# Tuning a minibinder against bacterial dUTPase

A tyrosine on a loop is the only aromatic residue in this site on bacterial deoxyuridine 5'-triphosphate nucleotidohydrolase (dUTPase). Beside it run strands rich in isoleucine, with polar and charged residues nearby.

Target sequence: MKVKIKKLHPDAIIPKYHTQGAAGFDFCALENSIILAGKIGLIKTGLSVSMEEGYELQIRPRSGLALKHCVSVLNSPGTIDSDYRGEIMIILINHSDVDFVISAGDRIAQGVINKIYQAEFIEVEELECTTRGSGGFGSSGIK

Starting design, a helical minibinder of 70 residues: RHLTPEERRELMARYQRASFDTKLFMVVDALENLGRFAAAERFEEQIGETGTAEEAQAVADAAMAEIVSQ

Structure prediction before any mutation:
């Protein structure tokens, strides 16, 4: 599928898939910044996208940042609707005790294009029984 | 620059139905499109002082209310 992408700033980096079967691509930080220990950072990418209706852009954490620095995407997966035309920004949270330094060009999040379906909800008073069980928790009974 | 009453209503309506992520983006976008770059920078600094999604959304809600009031 085609996704139209616009640089809002000349230093913005157009993301690429690194392998043929990759599910995601990396967003890069537009500018230097610091995320204070225990705090949220709103990181500009300098990019705007246009997608066909029926798709979303998900923002997911990079495992390396989570593992090595305790930095994750706050509202993961972040969702960018197909009709949003503003700058894509990454909302990071620093769970560590030390400030996290971001340099321009650093890969700070993973993007995934996903096909979505809108449900038509039909309210019922009862649901069909299944072999997995009743009671709202399935056969395992997990909380 | 000032928003018309219709622009204020449309912007607030779009904001209210937006996801958490998009709400934060909309504040920055709106301020910059109105030429209020210092206010956009202050908003980003305020977000940088928050530690929870609830705190960040409260900052964004206040900023959007101020934007649509002018």
């Amino acid at each position: 599928m085609k996704v139209k992408i616009k640089k809002l700033h000349p230093d913005a980096i157009i993301p690429k898939y690194h392998t043929q079967g990759a599910a995601g691509f990396d967003f890069c930080a537009l500018e230097n910044s610091i995320i204070l220990a225990g705090k949220i950072g709103l990181i500009k990418t300098g990019l705007s996208v246009s997608m066909e209706e029926g798709y979303e852009l998900q923002i997911r954490p990079r495992s390396g940042l989570a593992l090595k620095h305790c930095v994750s995407v706050l509202n993961s997966p972040g969702t960018i609707d197909s009709d949003y035309r503003g700058e894509i920004m990454i909302i990071l949270i620093n769970h560590s005790d030390v400030d996290f330094v971001i340099s321009a060009g650093d890969r700070i999040a993973q993007g995934v294009i996903n096909k979505i379906y809108q449900a038509e909800f039909i309210e019922v008073e009862e649901l069909e029984c299944t072999t997995r069980g009743s009671g709202g928790f399935g056969s395992s009974g997990i909380k | 620059r000032h928003l018309t009453p219709e622009e204020r209503r449309e912007l607030m309506a779009r904001y209210q139905r937006a996801s958490f992520d998009t709400k934060l983006f909309m504040v920055v976008d709106a301020l910059e499109n109105l030429g209020r770059f210092a206010a956009a920078e202050r908003f980003e600094e305020q977000i940088g002082e928050t530690g929870t999604a609830e705190e960040a959304q409260a900052v964004a809600d206040a900023a959007m209310a101020e934007i649509v009031s002018q």

Each mutant is compared with its parent, the best design so far. Every gain, loss and tie below is computed rather than measured, as is every structure.

## F25M

Can methionine stand in for the binder's Phe25 on helix 2?

Prediction: Computed binding is about the same. The flexible chain keeps the ring's contacts with target Ile80, Tyr84 and Met89, and trades Leu42 and Ile91 for Ile88, apparently an even exchange. The parent is kept.

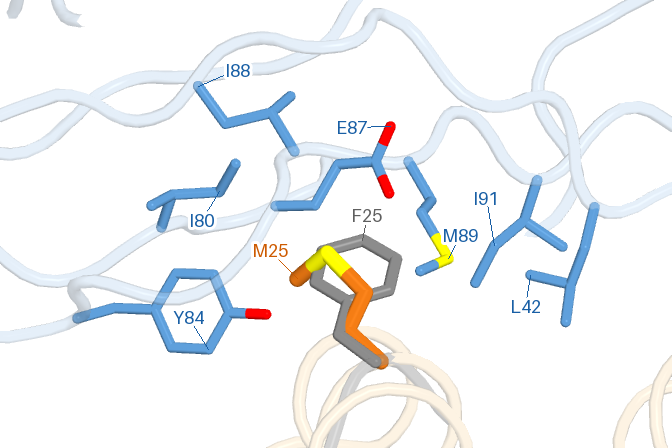
F25M near target Ile80, Tyr84 and Met89, with the old side chain gray, the new one orange and target residues blue. Only one of the repeated predictions is pictured each time, with dashes for its possible hydrogen bonds; the text counts only contacts that most of the models share.

## D21I

What happens when the binder's Asp21, on helix 2, becomes isoleucine?

Prediction: The mutant is predicted to bind far more weakly, and it has no reliable placement. Aspartate hydrogen-bonds to target Asn75 and rests against Ile91. A hydrocarbon side chain cannot make that bond, which may contribute to the loss.

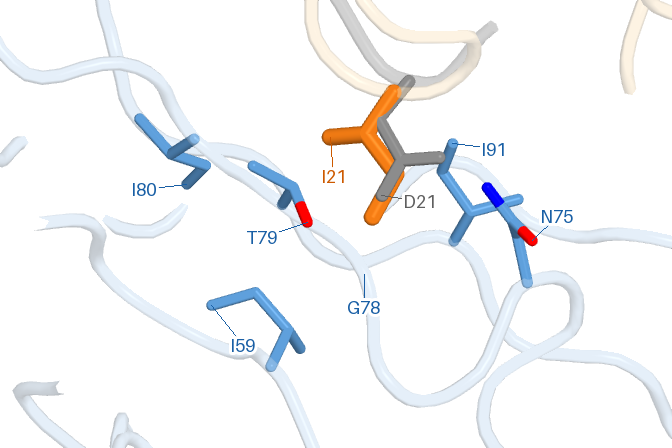
D21I with target Asn75, Thr79 and Ile91.

## S19K and D21E

How does the binder fare with lysine at loop position 19 and a longer acid at 21?

Prediction: There is a large predicted loss, with the bound arrangement left uncertain. In the parent, Ser19 grazes target Thr79 and Asp21 bonds to target Asn75. Either substitution, or both, could be responsible.

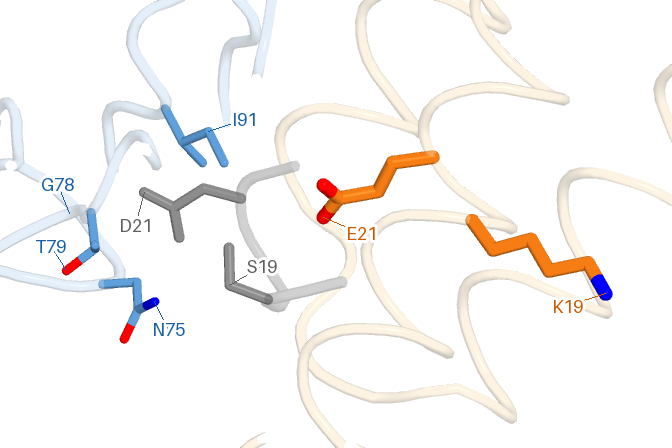
S19K and D21E laid onto the parent's pose, near target Asn75 and Thr79.

## E44D and G51L

What if the binder's Glu44 on helix 3 shortens to aspartate while its loop residue Gly51 becomes leucine?

Prediction: The pair is computed to be highly unfavorable, and no dependable complex emerges. Glu44 forms a salt bridge with target Lys44, while Gly51 skims target Gly38, Lys39, Ile40 and Ile93. A strained bridge and a crowded loop are both plausible, but this mutant cannot separate them.

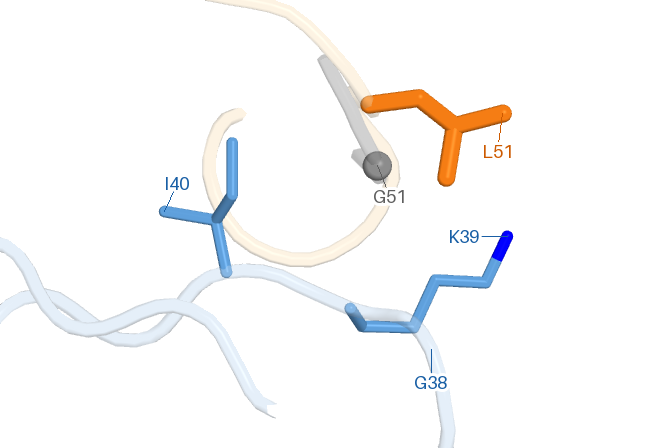
G51L beside target Gly38, Lys39 and Ile40.

## G48V

Does valine suit the binder's position 48, a glycine on helix 3?

Prediction: Much weaker binding is predicted, without a well-defined pose. Gly48 lightly touches target Leu36, Lys39 and Ile40. A branched side chain may not fit there, and valine is also a modest helix former.

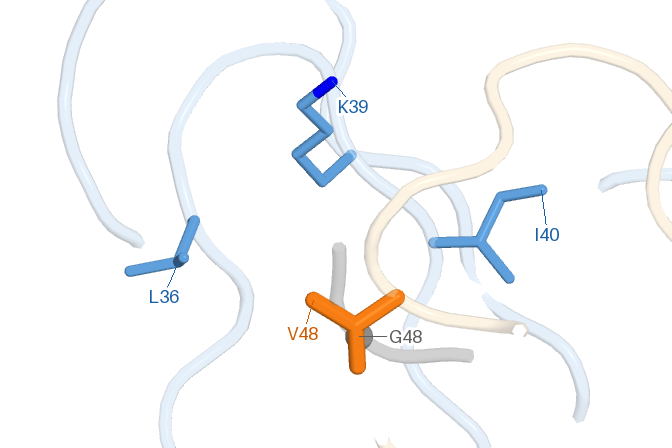
G48V facing target Leu36, Lys39 and Ile40.

## L24K

What does lysine do in place of the binder's Leu24 on helix 2?

Prediction: It brings a large predicted loss, and the binder cannot be placed with confidence. Leucine lies against target Ile91, so lysine would probably bring a charge onto a nonpolar surface, at the cost of shedding water.

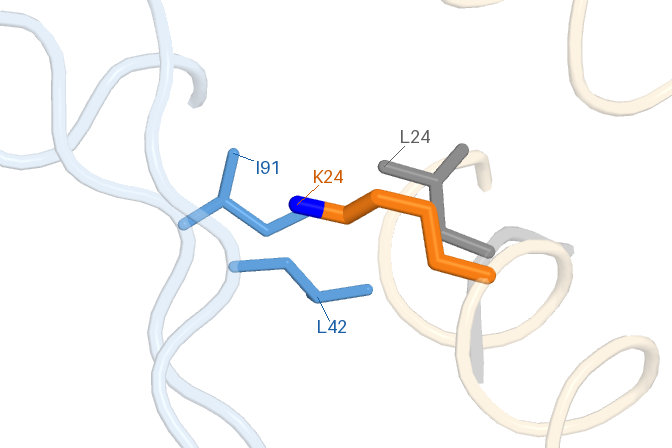
L24K overlaid on the parent's pose, with target Leu42 and Ile91.

## G48L and T50L

How do leucines at the binder's Gly48 and nearby loop residue Thr50 affect the fit?

Prediction: The mutant is predicted to bind much more weakly, and its position is unresolved. The parent's Thr50 makes a backbone-to-backbone hydrogen bond with target Ile40. Bulk at 48 could prevent this close approach, consistent with G48V, though T50L may also contribute.

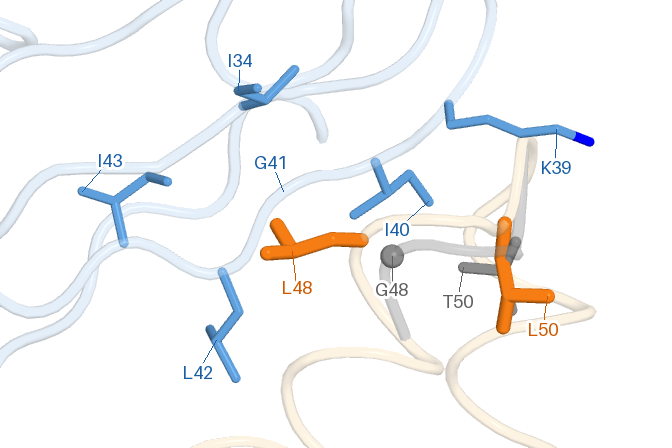
G48L and T50L laid onto the parent's pose, near target Lys39, Ile40 and Leu42.

## D21Q

What follows when the binder's Asp21 becomes glutamine?

Prediction: The mutant is predicted to bind more tightly. Gln21 keeps the hydrogen bond to target Asn75 and the contact with Ile91, while also meeting Gly78 and bonding to the Thr79 backbone. Unlike a carboxylate, an amide can donate hydrogen bonds as well as accept them, which may suit this exposed backbone. Although binder Phe20 and Thr22 lose some packing, D21Q is carried forward.

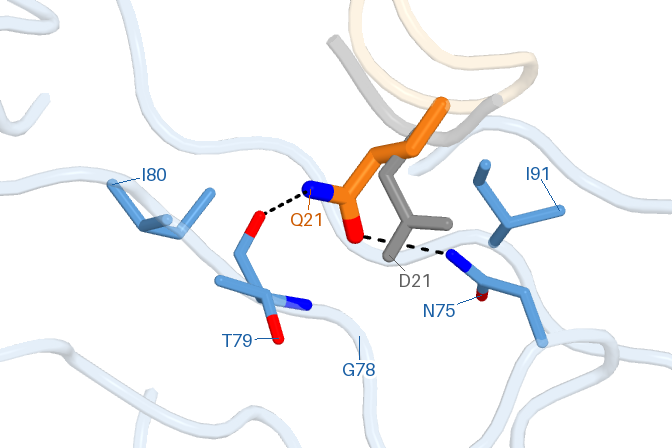
D21Q among target Asn75, Gly78, Thr79 and Ile91.

## F25M and A53R

What comes of pairing methionine at binder position 25 with arginine at 53, on helix 4?

Prediction: The combination is computed to be favorable. Met25 again exchanges target Leu42 and Ile91 for Ile88, and Arg53, like alanine, only brushes target Ile40 and Leu74. Binder Phe20 regains its packing against target Asn75 and Ile91, and binder Gln21 moves its backbone partner from target Thr79 to Met89. Binder Asp29 loses a hydrogen bond to target Tyr84.

F25M alone is neutral in the starting design, but the parent has since changed, so neither substitution can take sole credit. Both are carried forward.

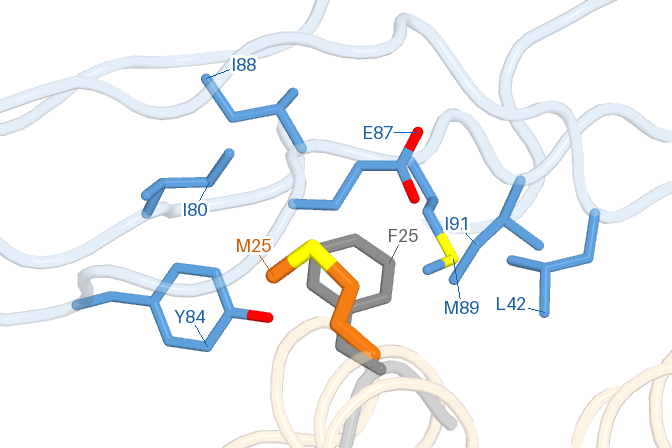
F25M with target Ile80, Tyr84, Ile88 and Met89.

## F20L

Can leucine take over from the binder's Phe20 on helix 2?

Prediction: The predicted loss is large. The ring sits against target Leu74, Asn75 and Ile91, whereas leucine scarcely reaches Leu74 and Ile91. Binder Arg53 now packs against target Leu74, but this does not appear to replace the broad aromatic surface.

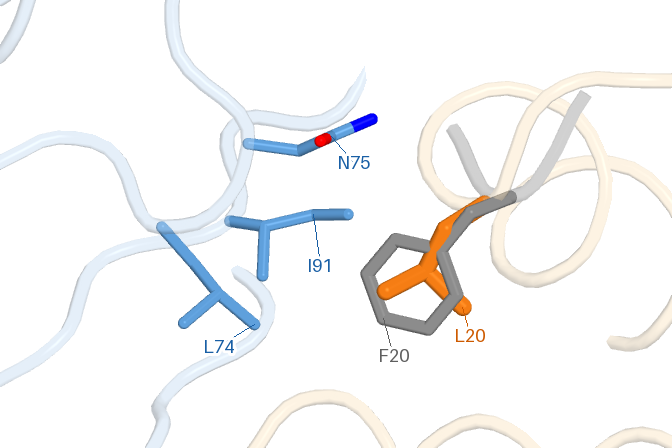
F20L beside target Leu74, Asn75 and Ile91.

## Q21N

What if the binder keeps an amide at 21 but shortens it by one carbon?

Prediction: This mutant is predicted to bind far more weakly. Asparagine still contacts target Asn75 and Ile91, but the hydrogen bonds to Asn75 and the Met89 backbone disappear. Binder Leu24 also loses its packing with target Leu42. The amide seems to need glutamine's reach.

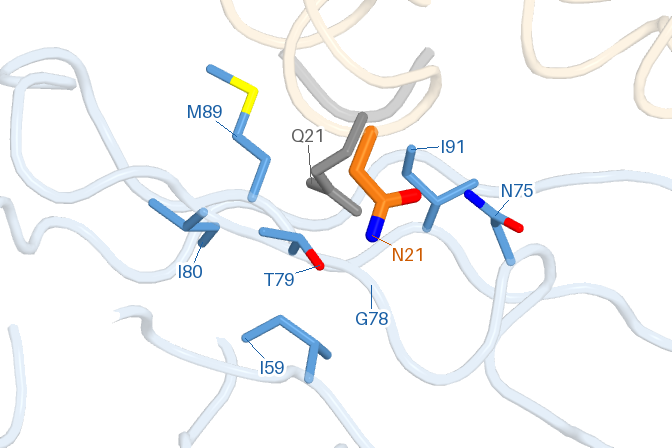
Q21N near target Asn75, Met89 and Ile91.

## E32R

How does the binder respond to reversing the charge of Glu32 on helix 2?

Prediction: Little change in binding is computed. Glutamate forms a salt bridge with target Lys44 while lying near the like-charged Glu87. Arginine swaps those relationships, so attraction and repulsion probably offset each other either way. The parent retains Glu32.

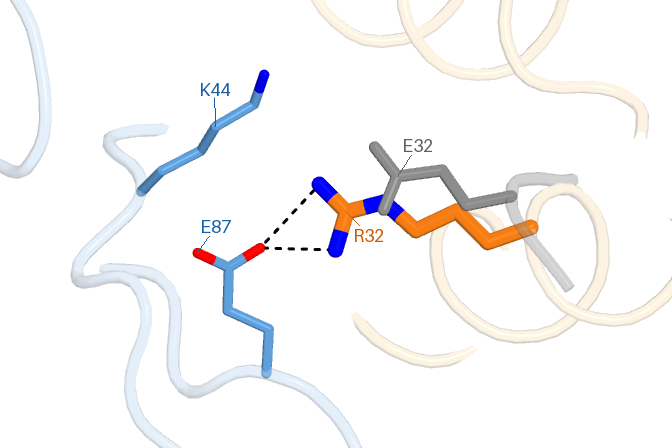
E32R with target Lys44 and Glu87.

## A56I

What does isoleucine bring in place of the binder's Ala56 on helix 4?

Prediction: The substitution is computed to be strongly unfavorable and leaves no trustworthy pose. Alanine makes only glancing contact with target Ile40. A larger, branched residue may crowd the interface or disturb the binder's own helices; the contacts do not show which.

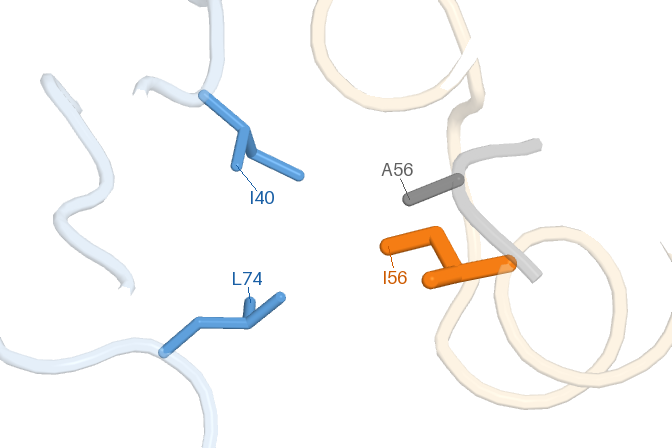
A56I near target Ile40 and Leu74.

## E44I

What happens when isoleucine replaces the binder's Glu44 on helix 3?

Prediction: The result is a predicted gain. The salt bridge with target Lys44 goes, but so does the like-charge pairing with target Glu31. Ile44 itself only grazes target Leu42 and Lys44, while binder Phe43 and Ile47 settle onto target Leu42 and Ile40, respectively. The benefit may come from relieved repulsion and better packing by these neighbors. E44I is carried forward.

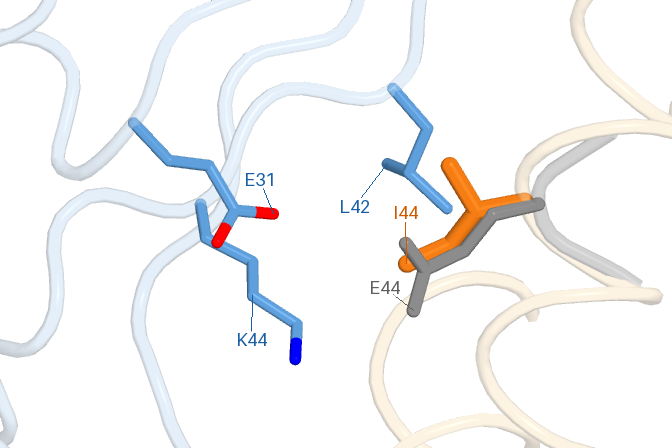
E44I with target Glu31, Leu42 and Lys44.

## E32T

How does uncharged threonine compare with the binder's Glu32?

Prediction: The substitution is computed to be roughly neutral. Threonine has no lasting contact with the target, giving up both the attraction to its Lys44 and the repulsion from its Glu87, which again suggests that they balance. Binder Ile44 gains packing against target Met89, but the parent is kept.

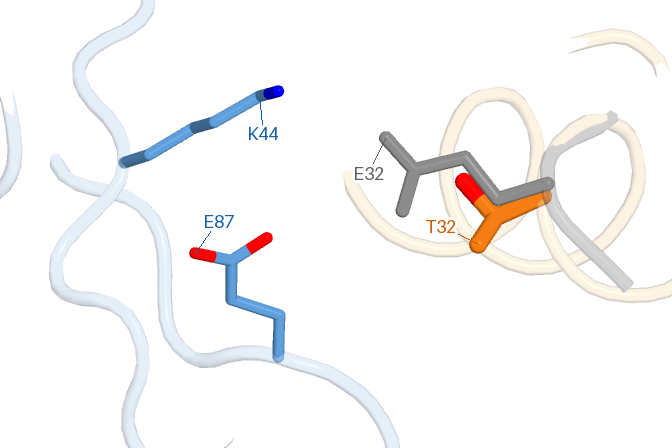
E32T near target Lys44 and Glu87.

## R53K

Does it matter whether the binder carries arginine or lysine at 53?

Prediction: Modelled binding is essentially unchanged. Both side chains are long and positive, and both merely brush target Ile40 and Leu74, so nothing here seems to depend on arginine's particular shape. Arg53 stays.

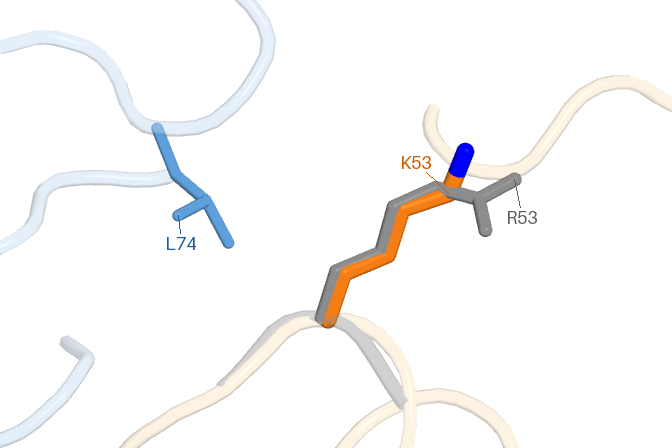
R53K beside target Leu74.

## G51D

What does aspartate do in place of Gly51 in the binder's loop?

Prediction: The mutant is predicted to bind more weakly. Where glycine only skims the surface, aspartate packs against target Lys39 and forms a salt bridge with it, so the contacts do not explain the loss. The loop may need a backbone shape that glycine adopts more easily.

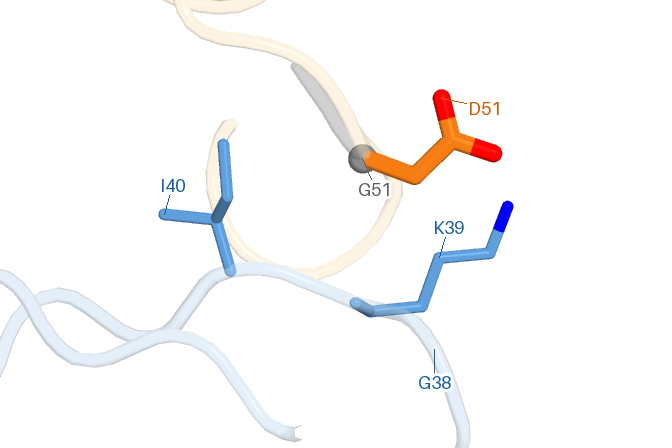
G51D with target Gly38, Lys39 and Ile40.

## What this target wants

The best design carries D21Q, F25M, E44I and A53R, and is predicted to bind far more tightly than the start, with a confidently modelled interface.

Final sequence: RHLTPEERRELMARYQRASFQTKLMMVVDALENLGRFAAAERFIEQIGETGTREEAQAVADAAMAEIVSQ

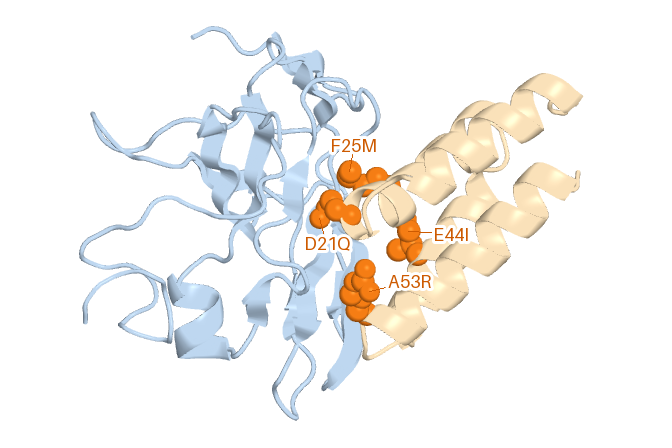
The final complex, with the target pale blue, the binder pale orange and the side chains changed by D21Q, F25M, E44I and A53R as orange spheres.

The predictions favor an interface built on binder helix 2. They prefer phenylalanine at 20, covering target Leu74, Asn75 and Ile91, and glutamine at 21, bonding to target Asn75 and nearby backbone. Nonpolar binder residues Leu24, Met25 and Val28 cover the target's hydrophobic patch, and binder Thr22 joins Met25 against target Tyr84. Phenylalanine serves about as well at 25 in the starting design.

On binder helix 3, isoleucine is favored over glutamate at 44, with Phe43 and Ile47 supplying the packing, while the backbone of binder Thr50 in the following loop bonds to target Ile40. Binder position 32 accepts acidic, basic or neutral side chains, and 53 accepts arginine or lysine.

The predictions argue against lysine at binder position 24, leucine at 20, and isoleucine or asparagine at 21. They also favor keeping the binder's Gly48, Gly51 and Ala56 small: a light contact need not mean spare room, and a new salt bridge need not bring a predicted gain.